# Edits to a nanobody directed at an HPr family phosphocarrier protein

Target, an HPr family phosphocarrier protein: MTEKTVVIGSSLDARQAALFVQTASKFDCNIQVAIGDKKINAKSIMGTIALGIVEGQTAVITADGRDEGNAAEELCRLLA

Starting nanobody (VHH): EVQLVESGGGLVQPGGSLRLSCAASGFISRILAVGWFRQAPGQEREFVALILWRGGSTDYSDSAKGRFTISRDNAKNTVYLQMNSLKPEDTGVYFCAAARFMSNGRSASDYDYWGQGTQVTVSS

Folding the sequences together gives this model.
């Protein structure tokens, strides 16, 4: 299991949220995004939109599985 | 992106003190943490201390605990490393580094931006 913390560099609109989910879905692992006490599955478009990813928030990416290191790194890079 | 400039290094006798400064500029709103690392000749960069950019929480290596203090001046976007009770084994080049994301912040690979370093020499 890999856990990384990131400060959101720019807010995600619907298009950017779709790209984030599409990217997360490429990896063979379970991926969670947490902001405060809200947690969602990174492969869920509805969850990602509902989370409301906004510039300046601190997010925690948790990846658990085969590609966990690459998944956490790439998703943090998208959000930073 | 983010630029980091270290200063304050020098020659000091054992038991002495030194304060290093790291001035941050550029897209600093995206910084999660600033860390200090040191490198002795022939060695890998070694974690010394970090401070979270937001909230100001700190972490120290075992060798730094009780002797070194990391702090931040929010108004100047400057991070300091106060080094007390210096020993010859503290000799090396000290680097300031900034991370936009990290695991625990203790690994050099967590940091994307690096200063050029400032020499600290502790010798009689």
């Amino acid at each position: 299991m890999t856990e990384k913390t990131v400060v959101i560099g720019s807010s995600l609109d619907a298009r950017q949220a779709a790209l984030f989910v599409q990217t997360a879905s490429k990896f063979d692992c379970n991926i969670q995004v947490a902001i405060g006490d809200k947690k969602i599955n990174a492969k869920s478009i509805m969850g990602t939109i509902a989370l409301g990813i906004v510039e300046g928030q601190t997010a925690v990416i948790t990846a658990d599985g085969r590609d966990e290191g690459n998944a956490a790194e790439e998703l943090c890079r998208l959000l930073a | 992106e983010v630029q980091l400039v270290e200063s304050g290094g020098g020659l000091v006798q054992p038991g002495g003190s030194l304060r290093l400064s790291c001035a941050a500029s550029g897209f600093i709103s995206r910084i999660l943490a600033v860390g200090w690392f040191r490198q002795a000749p022939g060695q890998e960069r070694e974690f010394v201390a970090l401070i979270l950019w937001r909230g100001g929480s700190t972490d120290y290596s075992d060798s730094a605990k009780g002797r070194f203090t990391i702090s931040r001046d929010n108004a100047k976007n400057t991070v300091y490393l106060q080094m007390n009770s210096l020993k010859p084994e503290d000799t090396g080049v000290y680097f300031c580094a900034a991370a936009r994301f990290m695991s625990n912040g203790r690994s050099a690979s967590d940091y994307d931006y690096w200063g050029q370093g400032t020499q600290v020499t502790v010798s009689s």

The target site comprised two strand segments (Glu3 to Val7 and Gly56 to Thr58), a helical face (Glu73, Cys76 and Arg77), and the loop residues Gly9 and Ala80. In the starting binder, CDR1 residue Arg30 lay against target Gly9, and Leu32 against target Thr5 and Val7, while Arg54 of CDR2 reached target Gly56. In CDR3, Arg100 and Met102 formed main-chain hydrogen bonds with target Val7 and Thr5, respectively, and Phe101 sat between strand and helix.

Residues are numbered sequentially along each chain, not by an antibody scheme. All structures and binding effects described here were predicted by computation, and none was measured.

## p.Asp110Gln

Binder Asp110, in CDR3, only grazed target Lys4. With p.Asp110Gln, predicted binding went down relative to the starting design, which remained the parent, meaning the best design so far. The mutant could not be placed reliably on the target. Glutamine is polar but neutral, so the edit may have removed a useful attraction to the lysine, a force that needs no close packing.

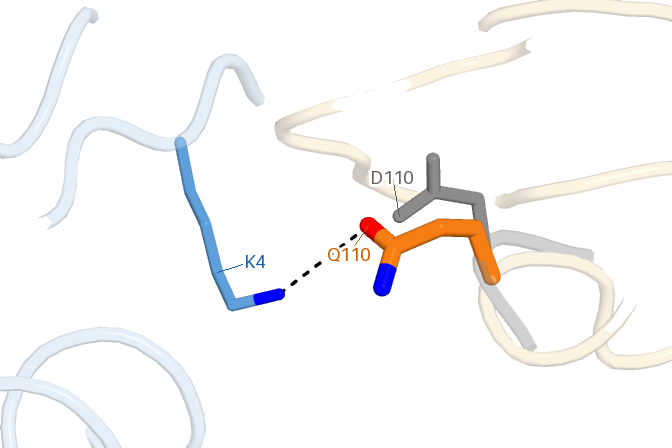
Close-up of p.Asp110Gln near target Lys4, with the old side chain in gray, the new one in orange and the target in blue. Each close-up shows one of several predicted models, with close polar atoms joined by dashes; some don't hold up in repeat predictions, and the text doesn't count them.

## p.Phe101Tyr

The ring of binder Phe101 rested against target Val6, Glu73, Cys76, Arg77 and Ala80. Modelling p.Phe101Tyr suggested far better binding, and this mutant became the parent. Tyrosine kept all those contacts and added a hydrogen bond to target Glu73, and binder Arg100 no longer lay close to the like-charged target Arg77. The added hydroxyl probably suited a surface that offered both nonpolar packing and a carboxylate, and reduced repulsion may also have helped.

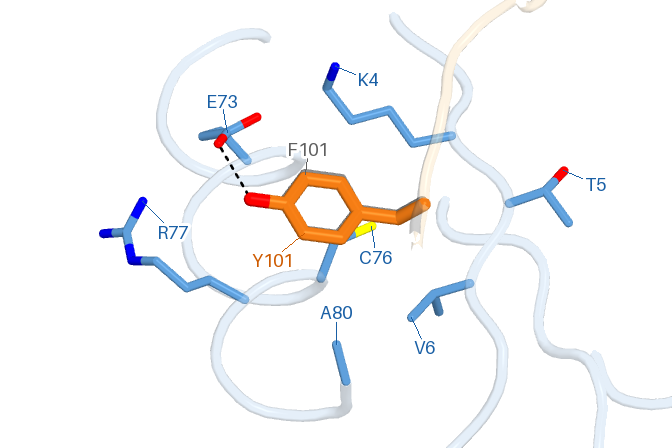
The p.Phe101Tyr edit among target Lys4, Thr5, Val6, Glu73, Cys76, Arg77 and Ala80.

## p.Leu32Ala

Binder Leu32, in CDR1, covered Thr5 and Val7 on the target strand. Carrying p.Leu32Ala, the binder was predicted to be severely impaired relative to the parent. No dependable bound arrangement emerged. Alternate residues of a strand point the same way, and the methyl group of alanine was probably too short to cover the patch that these two formed.

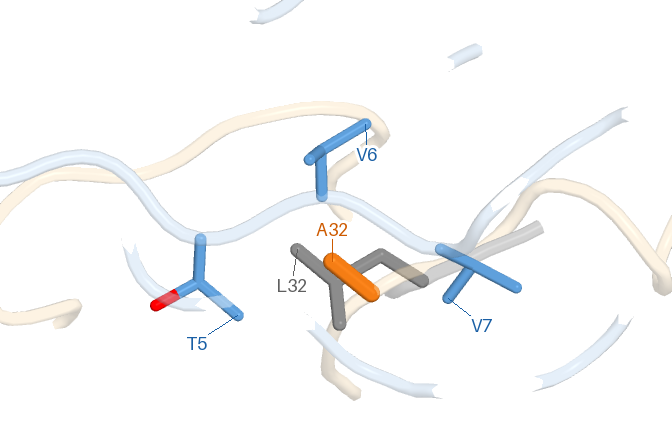
The p.Leu32Ala edit beside target Thr5, Val6 and Val7.

## p.Leu32Asp

The same binder leucine, in contact with target Thr5 and Val7, was changed to aspartate. Once this edit was made, the computed interaction was greatly undermined, and the binding geometry became uncertain. Aspartate is branched like leucine, but burying it here would presumably have stripped water from a charge without supplying an opposite one.

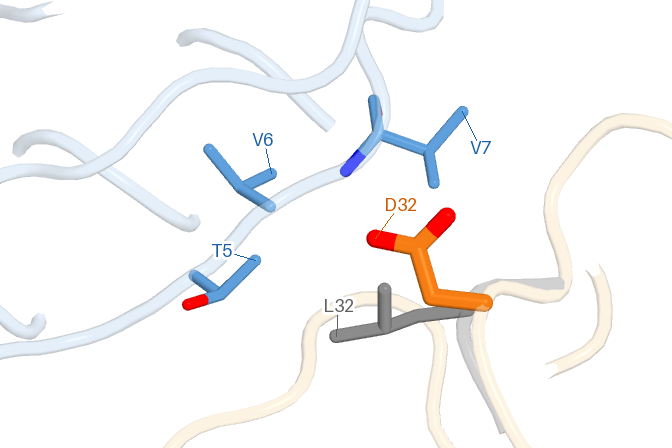
The p.Leu32Asp mutant laid onto the parent's pose, with target Thr5, Val6 and Val7.

## p.Ile31Val and p.Gly55Asp

Binder Ile31 (CDR1) brushed target Val7, and binder Gly55 (CDR2) had no lasting target contact. With p.Ile31Val and p.Gly55Asp together, predicted binding went up, and both were carried forward. Val31 touched target Val7 just as lightly and Asp55 found no steady partner, but the neighbouring binder Arg54 gained a hydrogen bond to target Thr58. The benefit may therefore have been indirect, through loop positioning, and could not be assigned to either edit alone.

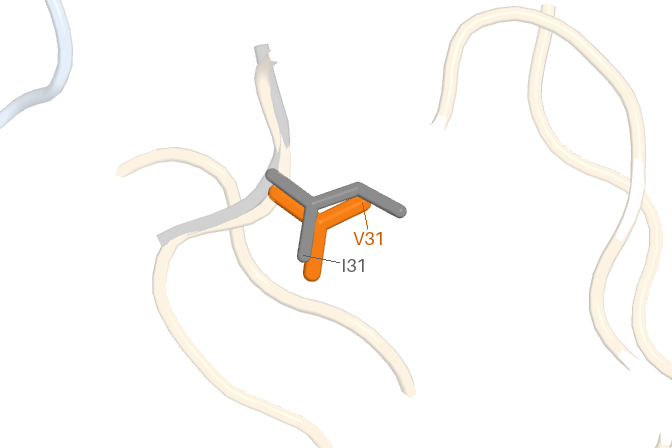
The p.Ile31Val edit, with no target residue near enough to be drawn.

## p.Tyr101Phe and p.Met102Phe

Binder Tyr101 lay between strand and helix, hydrogen-bonded to target Glu73, while binder Met102 paired its backbone with that of target Thr5. Evaluating phenylalanine at both positions suggested much poorer predicted binding. The model yielded no trustworthy complex. Removing the hydroxyl reversed an earlier gain and probably contributed, but the effect of a rigid ring at position 102 was not isolated.

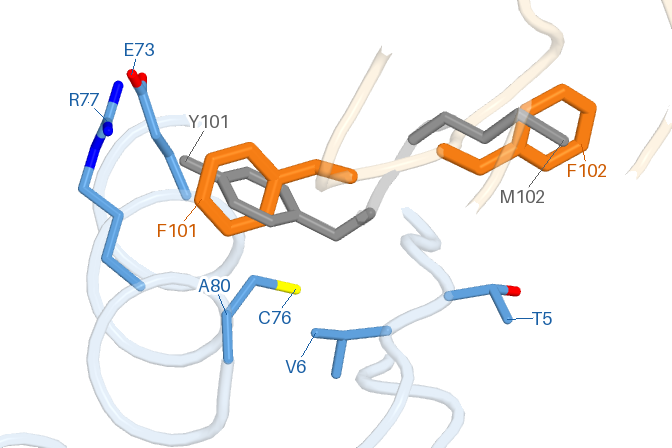
The p.Tyr101Phe and p.Met102Phe edits with target Thr5, Val6, Glu73, Cys76, Arg77 and Ala80.

## p.Arg30Leu

In the parent, binder Arg30 lay against target Gly9, hydrogen-bonded to its backbone and formed a salt bridge with target Glu55. Carrying p.Arg30Leu, the binder was impaired in predicted binding. Leucine still met target Gly9 but made neither polar interaction, which suggested that nonpolar contact alone did not replace a long, charged side chain at this edge of the site.

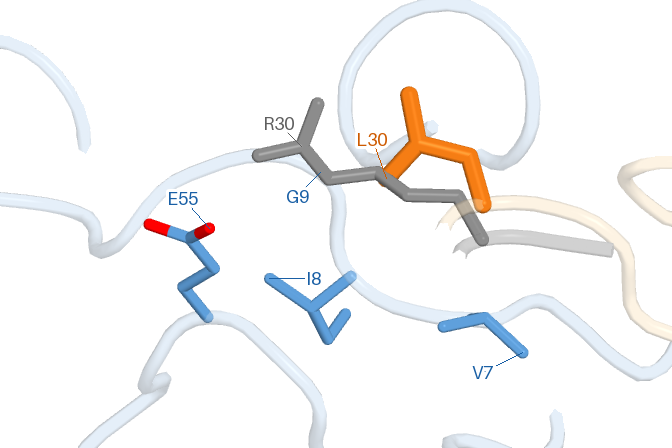
The p.Arg30Leu edit near target Val7, Ile8, Gly9 and Glu55.

## p.Ser103Asn

Binder Ser103, in CDR3, formed a hydrogen bond with target Lys4. Once p.Ser103Asn was made, the modelled interaction was badly weakened, and the mutant had no well-defined position on the target. Asparagine can also form hydrogen bonds, so the small size of serine and the placement of its hydroxyl probably mattered more than polarity alone.

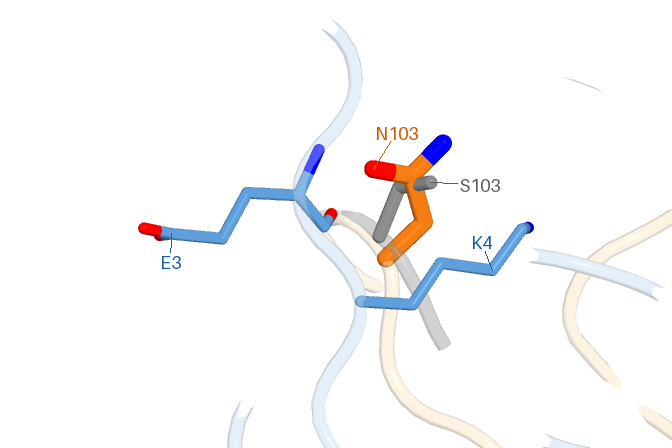
The p.Ser103Asn mutant superimposed on the parent's pose, with target Glu3 and Lys4.

## p.Arg30Asn and p.Ser103Thr

Binder Arg30 engaged target Gly9 and Glu55, and binder Ser103 bonded to target Lys4. With p.Arg30Asn and p.Ser103Thr, predicted binding fell. Asn30 only skimmed target Val7, Ile8, Gly9 and Ala80, and Thr103 made glancing contact with target Glu3 and Lys4. Asparagine lacks the reach and charge of arginine, and the extra methyl of threonine may have displaced the hydroxyl. Either change, or both, could have caused the decline.

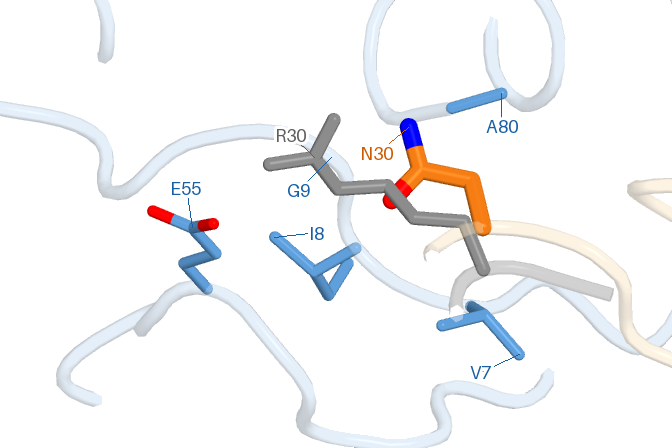
The p.Arg30Asn edit with target Val7, Ile8, Gly9, Glu55 and Ala80.

## p.Met102Val

Binder Met102 was joined to target Thr5 by a hydrogen bond between backbones. Modelling p.Met102Val suggested far poorer binding, with no reliable docked structure. Valine has the same backbone groups, so that contact did not explain the result. One possibility is that flexible methionine fitted this stretch of CDR3 in a way that a stiffer side chain could not.

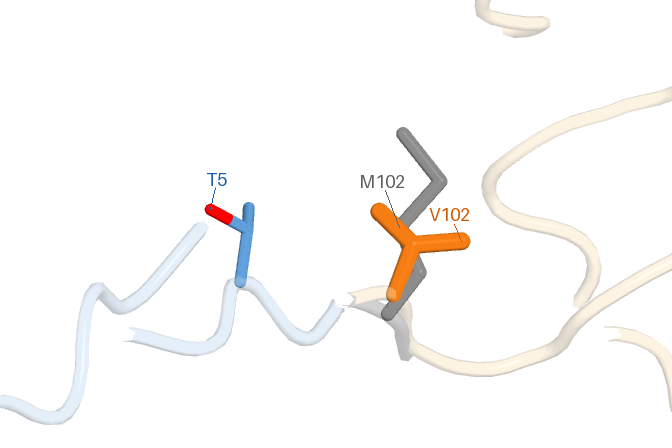
The p.Met102Val edit next to target Thr5.

## p.Leu32Tyr

Binder Leu32, seated on target Thr5 and Val7, was exchanged for a larger, aromatic residue. Carrying p.Leu32Tyr, the binder was expected to bind much less well than the parent. Tyrosine still lay against both target residues, but binder Arg30 lost its salt bridge with target Glu55. The ring may have shifted CDR1, although the contacts hardly accounted for so large a drop. Together with the alanine and aspartate mutants, this pointed to a preference for a medium-sized aliphatic side chain.

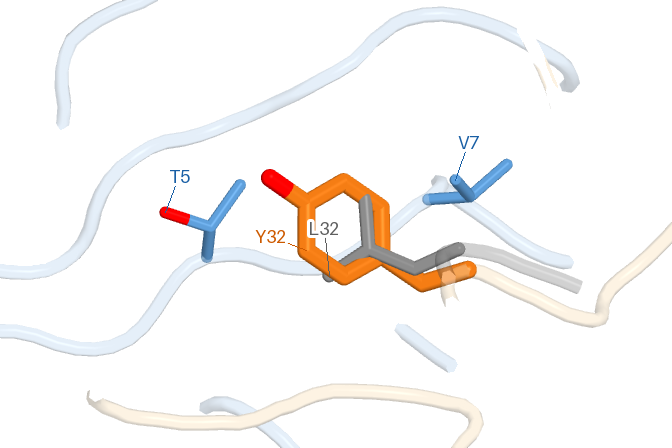
The p.Leu32Tyr edit with target Thr5 and Val7.

## p.Leu52Lys and p.Tyr101Phe

Binder Leu52, in CDR2, had no persistent target contact, whereas binder Tyr101 nestled against target Val6 and the helix and bonded to target Glu73. Once p.Leu52Lys and p.Tyr101Phe were made, the predicted interaction was strongly undermined. The placement of the binder was unresolved. Loss of the hydroxyl was again a likely contributor, and any cost of the new charge at position 52 could not be separated from it.

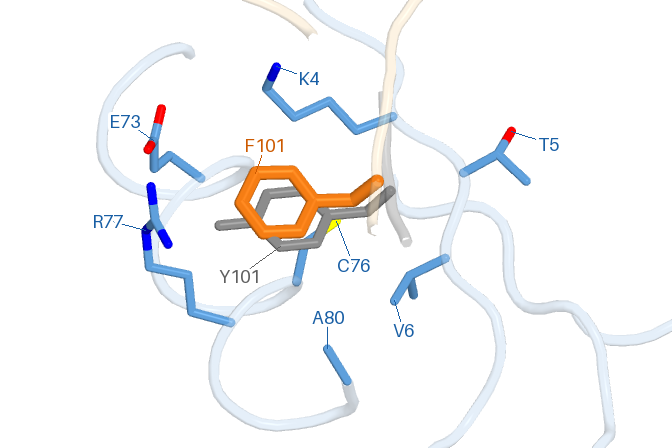
The p.Tyr101Phe edit among target Lys4, Thr5, Val6, Glu73, Cys76, Arg77 and Ala80.

## p.Asp110Glu

Binder Asp110, in marginal contact with target Lys4, was lengthened by a methylene group. With p.Asp110Glu, predicted binding rose, and the mutant became the parent. Glu110 itself held no steady target contact. Elsewhere, binder Ser103 gained a hydrogen bond to the backbone of target Glu3, while binder Arg30 lost its interactions with target Gly9 and Glu55, which were thus dispensable in this setting. The contrast with the similarly sized glutamine suggested that negative charge mattered at position 110, perhaps through long-range attraction or the shape of CDR3.

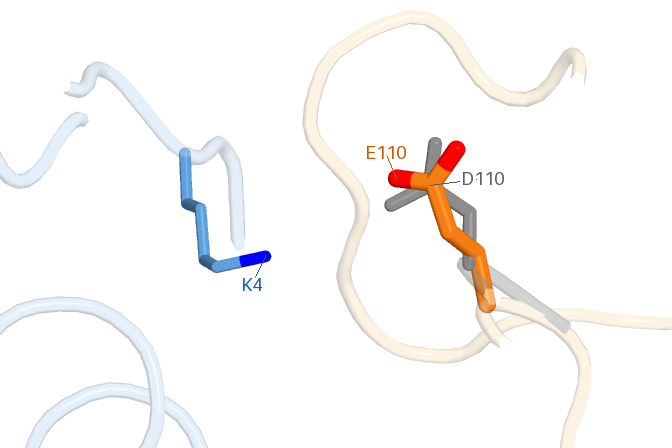
The p.Asp110Glu edit with target Lys4.

## p.Tyr101Asp

Binder Tyr101 contacted target Val6, Cys76, Arg77 and Ala80, as well as its hydrogen-bond partner, target Glu73. Calculations on p.Tyr101Asp suggested far poorer binding and gave no credible bound structure. Aspartate probably left the space of the ring unfilled while bringing a negative charge toward the target glutamate.

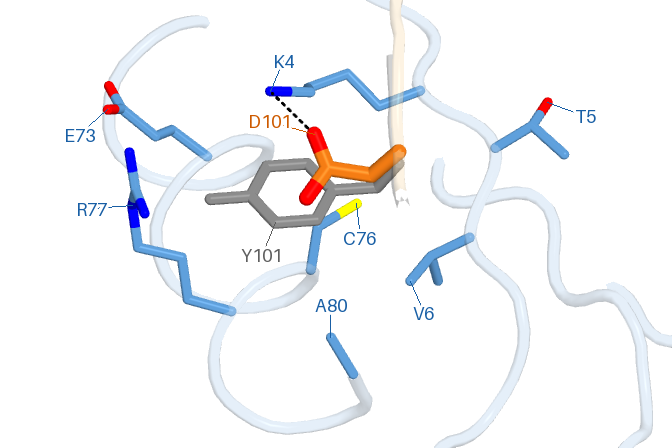
The p.Tyr101Asp edit among target Lys4, Thr5, Val6, Glu73, Cys76, Arg77 and Ala80.

## p.Met102His and p.Ser103Tyr

Binder Met102 bonded to the backbone of target Thr5, and binder Ser103 to target Lys4 and the backbone of Glu3. Carrying p.Met102His and p.Ser103Tyr, the binder was greatly impaired in computed binding. Its orientation on the target could not be established. Adjacent rings may have crowded a segment that ran close along the target strand, although their separate effects were unknown.

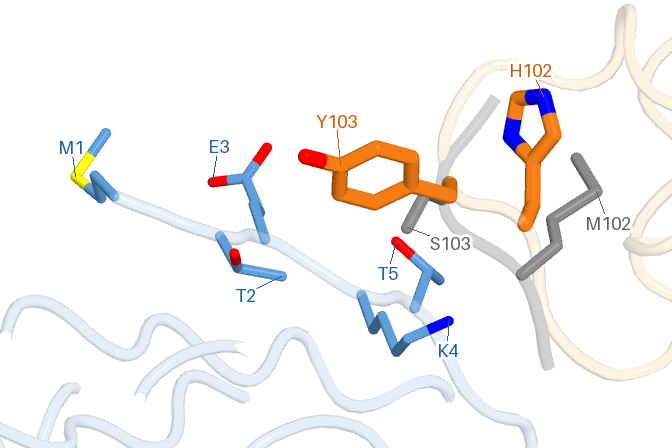
The p.Met102His and p.Ser103Tyr edits with target Met1, Thr2, Glu3, Lys4 and Thr5.

## p.Arg54Phe

In the current parent, binder Arg54 formed a hydrogen bond with the backbone of target Gly56. Once p.Arg54Phe was made, the predicted interaction was weakened, and the parent was retained. Phe54 merely grazed target Thr58, and binder Ser103 lost its bond to the backbone of target Glu3. A phenyl ring offers no hydrogen-bond donor and was probably a poor match for exposed target backbone.

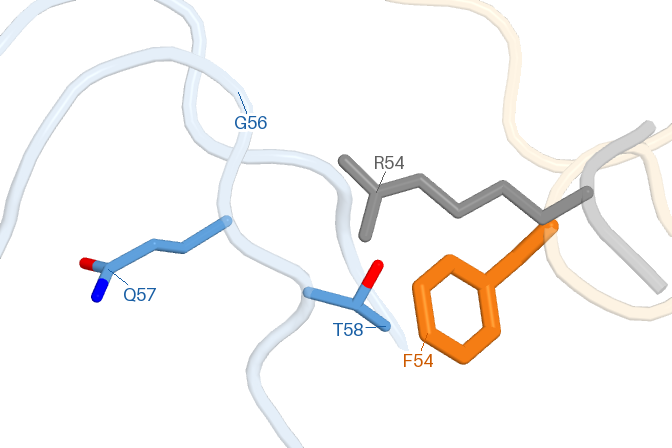
The p.Arg54Phe edit beside target Gly56, Gln57 and Thr58.

## The design with p.Ile31Val, p.Gly55Asp, p.Phe101Tyr and p.Asp110Glu

Best design overall: EVQLVESGGGLVQPGGSLRLSCAASGFISRVLAVGWFRQAPGQEREFVALILWRDGSTDYSDSAKGRFTISRDNAKNTVYLQMNSLKPEDTGVYFCAAARYMSNGRSASEYDYWGQGTQVTVSS

This design was predicted to bind far better than the starting nanobody, and its interface was modelled with confidence.

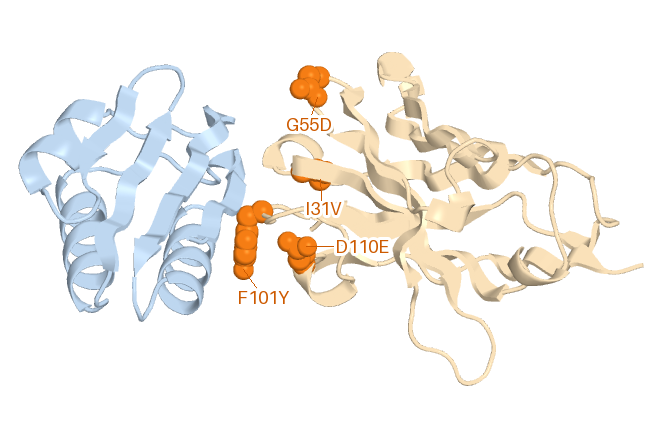
The whole final complex, with the target in pale blue, the binder in pale orange and the side chains that differ from the start as orange spheres.

The predictions favored a binder whose CDR3 ran along the target strand, with Arg100 and Met102 pairing backbones with target Val7 and Thr5, and Arg100 also resting on target Ala80. Within that binder segment, position 101 was best served by tyrosine, which combined a ring against target Val6 and the helix with a hydrogen bond to target Glu73. Flexible methionine was preferred at 102, and at 103 a small serine that bonded to target Glu3 and Lys4. The other binder loops contributed a medium-sized aliphatic residue, Leu32, over target Thr5 and Val7, and a long hydrogen-bond donor, Arg54, at target Gly56. Away from the steady contacts, the models favored an acidic residue at binder position 110, preferably glutamate, and arginine over leucine at 30.

The changes to avoid in the binder, according to these predictions, were shrinking, charging or enlarging Leu32, removing the hydroxyl or ring of Tyr101, placing branched or bulky side chains at 102 and 103, replacing Arg30 or Arg54 with a hydrophobic residue, and neutralizing position 110.